Designing a minibinder against a MICOS complex subunit

The binder covers a long, mostly nonpolar helical surface, dotted with serines and threonines and flanked by loops, on a MICOS complex subunit from Coemansia.

Target sequence, possibly a single domain: MQPRVVYEGGLTKAAKVMKLASIASFVGASAAVPFFFTGDSAVPSAARTILALTTIGMTGSSTGIVTWALRPYITSISVLSTEEITAQTPLLVETMTVLAQPKVRLVFPEQLKPATQPLSSWVVDEISQELNDKAAKVLEEVNKGRKRLVTVAKPGDLFYAHMEGGLGSEMEQIIAVAGPSQA

Starting binder, 65 residues forming two helices: KKMERALKILFSMHVYLGKELVKLFELYKNVKNEEEIEELLEEVKELIEIFFKKYGEFFEVVFED

Backbone model:
Amino acid sequence: MQPRVVYEGGLTKAAKVMKLASIASFVGASAAVPFFFTGDSAVPSAARTILALTTIGMTGSSTGIVTWALRPYITSISVLSTEEITAQTPLLVETMTVLAQPKVRLVFPEQLKPATQPLSSWVVDEISQELNDKAAKVLEEVNKGRKRLVTVAKPGDLFYAHMEGGLGSEMEQIIAVAGPSQA
Amino acid sequence: KKMERALKILFSMHVYLGKELVKLFELYKNVKNEEEIEELLEEVKELIEIFFKKYGEFFEVVFED
């Protein structure tokens, strides 16, 4: 069973560049700090320490904030079915790790509730027992040969999807069926 | 549009931070006297103040109703 992509985040490239740039600046700053303490300098040790802490702290906090803000950002959504999209259709939702690498989680539209948290569209609800059994089978199949294993989305996980304009029909179907099952 | 606005502020902060850190490192390399040490530390103070102001702008956007 091959997943097919039904949604791609419009800001994915910009978000990835921003994450990588923040990490590069933090790594660069961390590598540069020892040079404040080698060689001859007219700058006192106390001032060199202030420079080092400021450099590390600002690049580190910038990286932390970027990582936090982009945590829910969906880079892609794929479906594992050729059939009609329902609230029980398994979705592979891709986000980014801290290092801007793919992180893929399995979620069902039934689990997606509107998020109240900032910078988020959906929050993951509890999985029903029926869907939990289905998830185990899907994970076994999709994880064949993968180094980066697909995991089940956990209750409380946050996702952001741009829901305005230009969406494919299958993404609109996902939005329409999102929410807890009525049965 | 909140996500896009929030990201623009973060990008602006990162560009500013990168430019100012390069400037600080060059000032550090060229310090020769106490007056230049005071200029270096004043520049650090300004960087800290502006950076926290940018944090305030970012979180205002994030928590906007």

All structures and binding effects here are model predictions, and experiments might disagree. Each mutant is made from and compared with the best design so far, and its swaps are dropped unless described as kept.

1. Binder F58 and F59, on the second helix, both rest against target I65 and W68. Do you estimate that F58Y/F59A strengthens, weakens or preserves binding? Result: Weakens, by this estimate. The tyrosine retains only target I65, the alanine makes no lasting contact, and binder V62 also leaves target W68. Uncovering that tryptophan probably hurts, though the swaps cannot be judged separately.

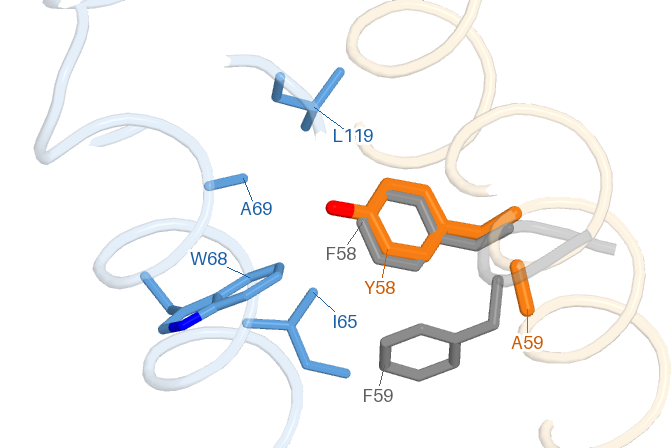
F58Y/F59A beside target I65 and W68, with old side chains gray, new ones orange and target residues blue. In every panel, a dashed line is a polar contact in that particular model; the discussion ignores those that don't recur across predictions.

2. On the first helix, binder E4 grazes target L11, while binder Y28 lies against target F36, V43, R48 and L51 and hydrogen-bonds to the F36 backbone. What is your verdict on E4I/Y28M: tighter, looser or the same? Result: Predicted to be much looser. The isoleucine settles against target L11, but the methionine keeps only target F36 and L51. A flexible chain likely fills this site less well than a ring, although E4I may contribute.

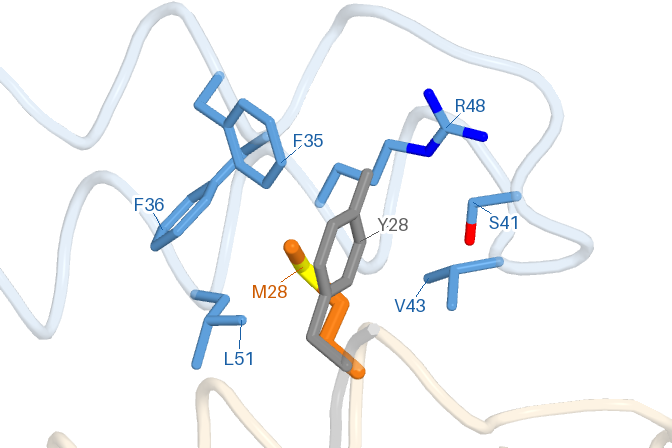
Y28M with target F36, V43, R48 and L51.

3. Binder Y28 offers that site both a ring and a hydrogen-bonding hydroxyl. With Y28F, does the binder hold on any differently? Result: Not really; the prediction is about the same. Phenylalanine gives up the hydrogen bond but retains the packing and adds target S41. The ring appears to matter more than the hydroxyl.

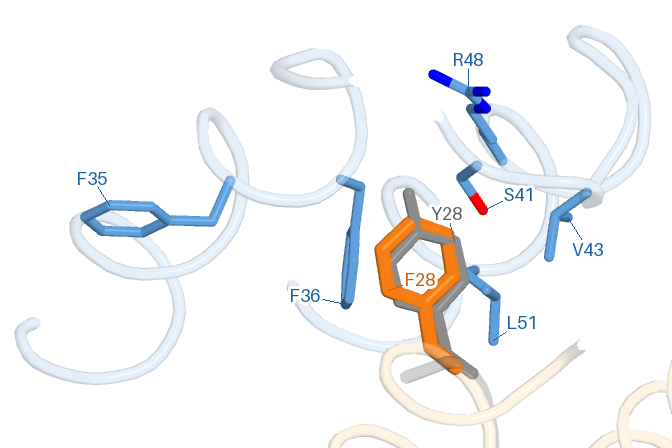
Y28F with target F36, S41, V43, R48 and L51.

4. Near the binder's termini, its M3 touches target Y73, L119 and Y160, and its F63 touches target P118. Would M3A/F63H strengthen, weaken or preserve binding? Result: Weaken it, by this estimate. Alanine reaches only target Y160, histidine hardly meets target P118, and binder K2 and L7 lose contacts too. Both swaps remove nonpolar surface, so either could be responsible.

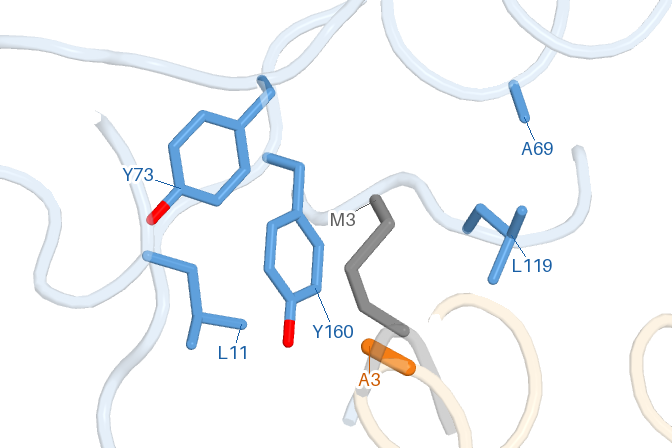
M3A with target Y73, L119 and Y160.

5. Binder H14, midway along the first helix, touches target M18, A21 and S22 and hydrogen-bonds to the A21 backbone. Binder Y55, on the second, touches target I65 and hydrogen-bonds to target S61. Is H14N/Y55V tighter, looser or the same? Result: Tighter in the model, and both swaps are kept. Asparagine hydrogen-bonds to target S62, valine stays on target I65, and binder L7, M13 and F51 gain contacts with target M18, S62 and S61, respectively. Smaller side chains may let the helices seat better, but neither swap can claim the gain alone.

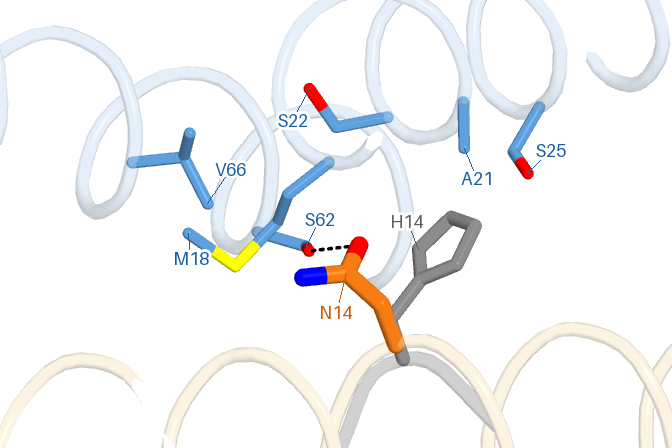
H14N with target M18, A21, S22 and S62.

6. Binder L10, on the first helix, nestles among target M18, I65 and V66. Does L10V change the binder's hold? Result: Yes, it is predicted to lose hold. Valine keeps only target M18 and is probably too short to span this nonpolar patch.

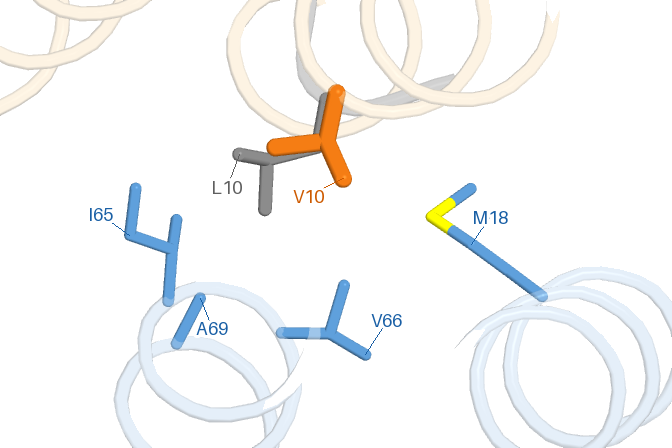
L10V with target M18, I65 and V66.

7. Binder L24, farther along that helix, leans on target L51. What is your estimate for L24I: stronger, weaker or preserved binding? Result: Preserved, by this estimate. Isoleucine only brushes target L51, so close packing there seems dispensable.

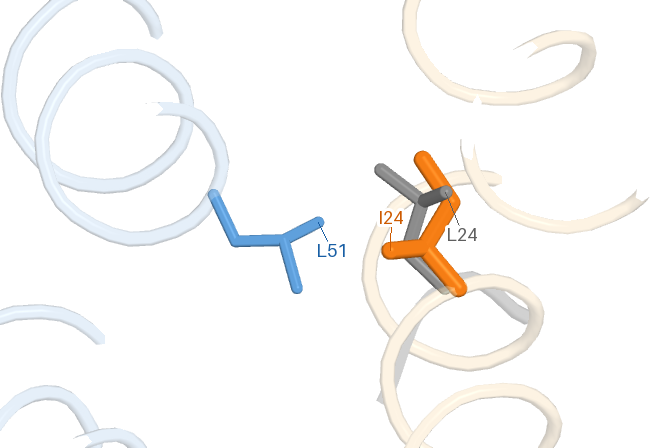
L24I beside target L51.

8. The same binder leucine, against target L51, now becomes serine. Is L24S tighter, looser or the same? Result: Looser, as modelled. Serine still touches target L51, but binder Y28 and V31 leave target V43, and the tyrosine loses its hydrogen bond. New hydrogen bonds form elsewhere, including binder E20 to target T55, without making up the difference. A bulky nonpolar residue here may help position its neighbours.

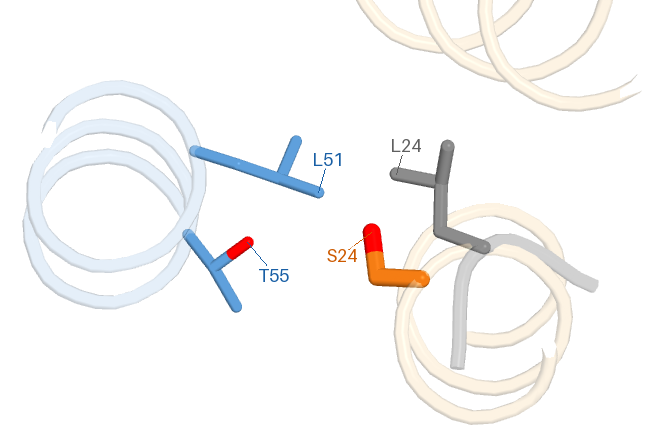
L24S with target L51 and T55.

9. Binder F11, on the first helix, now only skims target M18. Does F11K alter the hold? Result: Not really, in the prediction. Lysine skims the same methionine, suggesting a peripheral position that can take a charge.

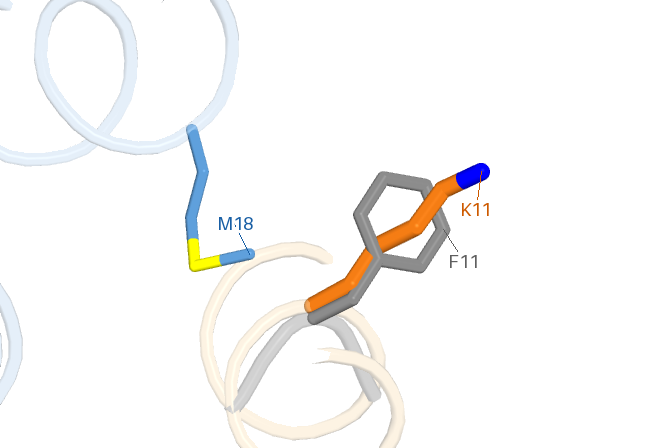
F11K beside target M18.

10. Binder L10 touches target M18, I65 and V66, and binder F58 touches target I65, W68 and A69. Would you expect L10Y/F58Y to strengthen, weaken or preserve binding? Result: Weaken it greatly, by this estimate. Binder Y10 hydrogen-bonds to target S62 but leaves target I65. Binder Y58 keeps only target I65, as in mutant 1. Bulk and hydroxyls may disturb these nonpolar sites, with each swap's share unknown.

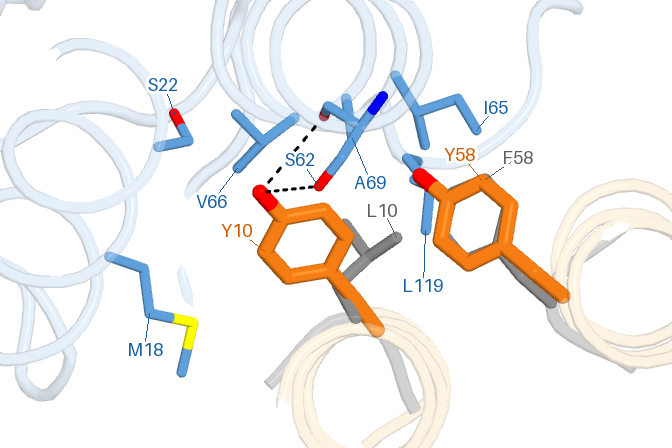
L10Y/F58Y with target M18, S62, I65, V66 and A69.

11. Binder L21, on the first helix, sits against target T55. What is your verdict on L21V? Result: About the same predicted binding. Valine barely reaches target T55 and T59, while binder F25 and L47 pick up target A32 and T54, respectively, perhaps compensating.

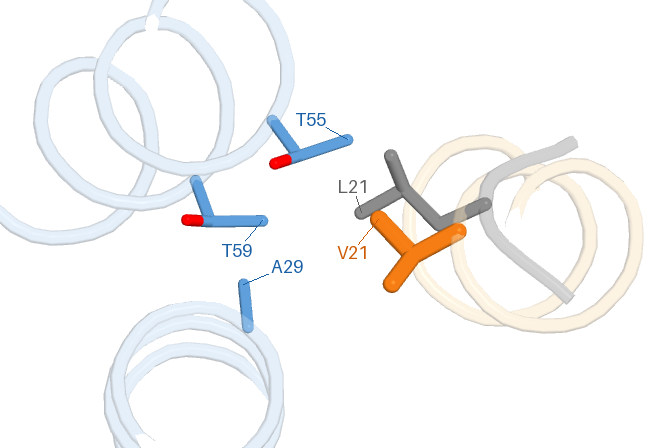
L21V with target A29, T55 and T59.

12. Binder L47, on the second helix, has only a glancing contact with target T54. With L47S, does the binder hold on differently? Result: Yes, it is predicted to hold on better, and the swap is kept. Serine meets target M58, which binder F52 leaves, while binder N14 gains target S22 and binder L21 gains target A29. Removing poorly used bulk may allow a closer fit.

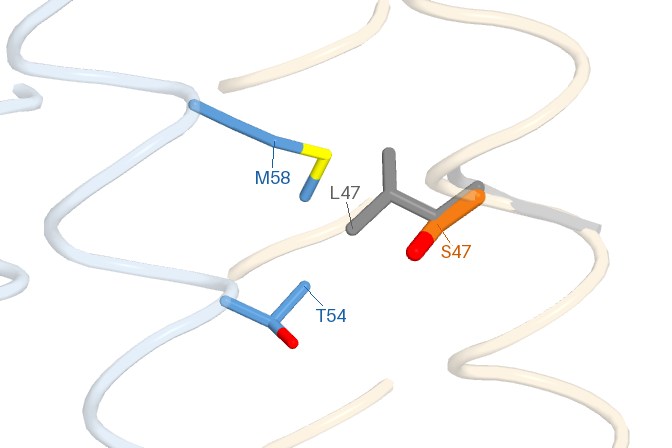
L47S with target T54 and M58.

13. Binder F63, at the end of the second helix, lies on target P118. Does F63Y strengthen, weaken or preserve binding? Result: Preserves it, by this estimate. Tyrosine covers the same residue, consistent with the general tendency of aromatic rings to stack on proline.

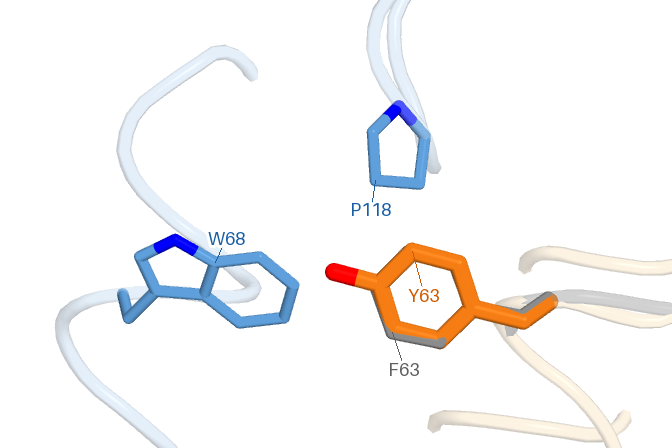
F63Y with target W68 and P118.

14. Binder G18, on the first helix, is barely in contact with target S25, and binder F63 rests on target P118. Is G18V/F63Y tighter, looser or the same? Result: The same, as computed. Both contacts persist, and binder Y28 adds target S41. Since F63Y alone changes little, the valine seems merely tolerated.

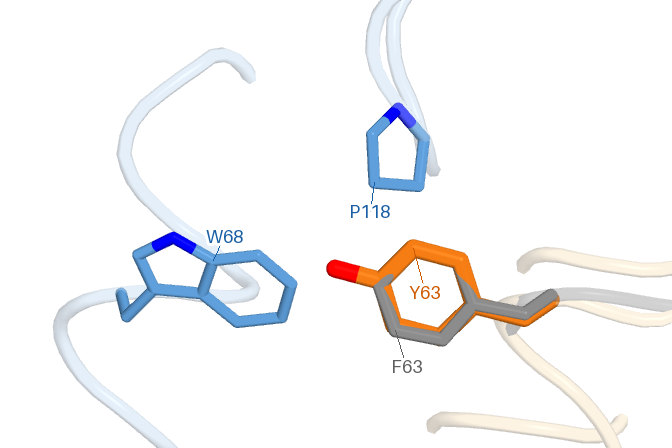
F63Y, from the G18V/F63Y mutant, with target W68 and P118.

15. Binder E20, on the first helix, has no lasting target contact, while binder I48, on the second, presses on target T54. Does E20S/I48V change the hold? Result: Yes, the model has it losing hold. The new serine also lacks a partner, valine only grazes target T54 and M58, and binder L21 and S47 lose target A29 and M58, respectively. Shortening the isoleucine is a plausible cause, but serine could also destabilize the helix.

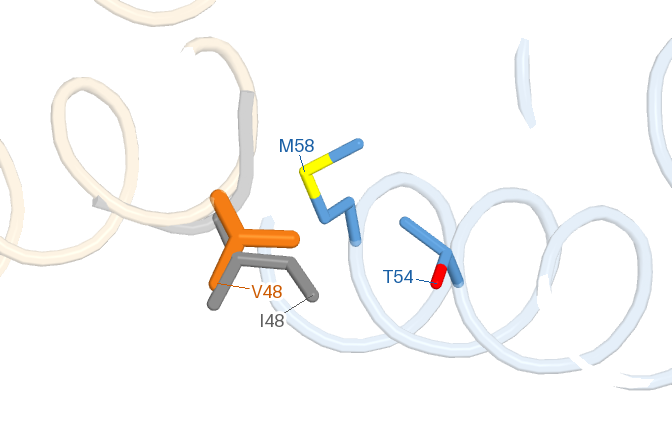
I48V with target T54 and M58.

16. Binder K2, at the start of the first helix, lies along target L119, and binder E36, on the second, makes no stable target contact. Would K2F/E36S strengthen, weaken or preserve binding? Result: Weaken it, by this estimate. Phenylalanine scarcely touches target L119, and serine finds no partner. With binder V31 and F59 gaining contacts, the interface changes do not clearly explain the decline.

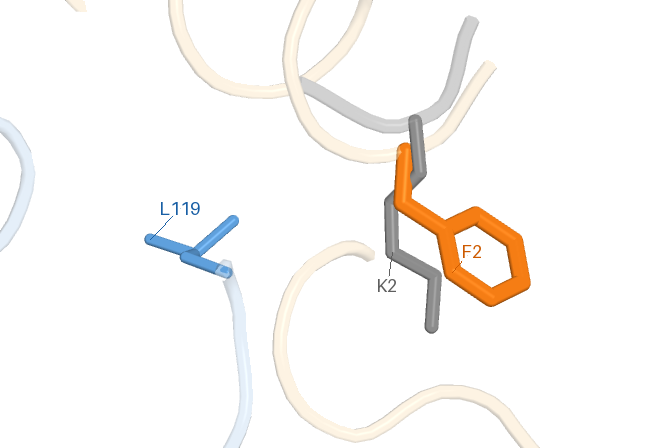
K2F beside target L119.

17. Binder L21 now touches target S25, A29, T55 and T59. Is L21I tighter, looser or the same? Result: Predicted to be about the same. Isoleucine retains the threonines, and binder Y28 adds target S41. As with valine, the exact nonpolar shape seems unimportant.

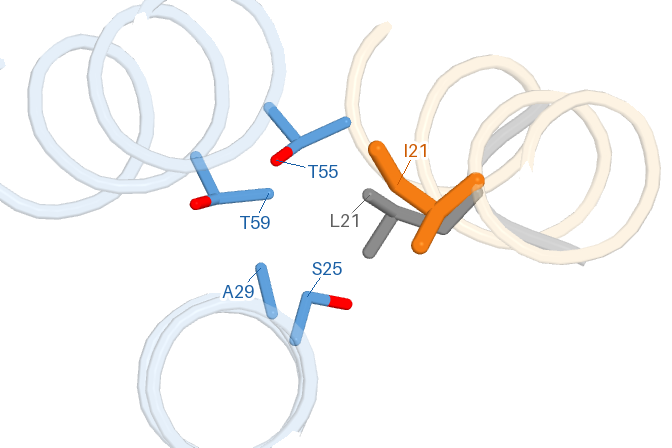
L21I with target S25, A29, T55 and T59.

18. Toward opposite ends of the second helix, binder L40 covers target V43 and binder F59 covers target W68. With L40S/F59S, does the binder hold on differently? Result: Yes, its predicted hold is far weaker. Neither serine keeps a steady contact, and binder S47 leaves target M58. The helix probably loses nonpolar anchoring at both ends, though the separate costs are unknown.

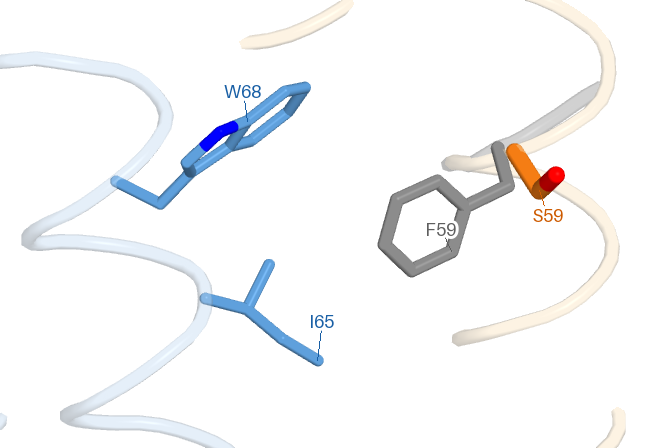
F59S with target I65 and W68.

The best design overall is mutant 12, carrying H14N/L47S/Y55V. It is predicted to bind far better than the start, and its interface is modelled with confidence.

Final binder sequence: KKMERALKILFSMNVYLGKELVKLFELYKNVKNEEEIEELLEEVKESIEIFFKKVGEFFEVVFED

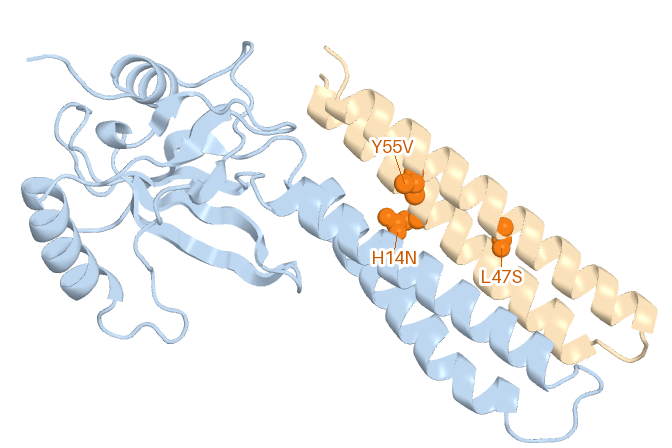
The final complex, with the target pale blue, the binder pale orange and the side chains changed from the start as orange spheres.

The predictions favor nonpolar coverage along this whole surface. Single swaps support leucine at binder position 10, against target M18 and V66, and leucine or isoleucine at binder position 24, near target L51. Binder position 28 appears to want an aromatic ring beside target F36 and V43. Paired swaps suggest, less directly, keeping binder F58 and F59 on target W68, binder M3 by target Y73, L119 and Y160, binder L40 on target V43 and binder I48 on target T54. Phenylalanine and tyrosine both suit binder position 63, over target P118.

Near the middle, the predictions favor smaller residues: serine at binder position 47 and, as a pair, asparagine at 14 for target S62 and valine at 55 for target I65. Binder positions 11, 18 and 21 tolerate the changes tried. The models argue against shrinking the nonpolar anchors or trading their packing for hydrogen bonds, and both mutants with tyrosine at binder position 58 fare worse.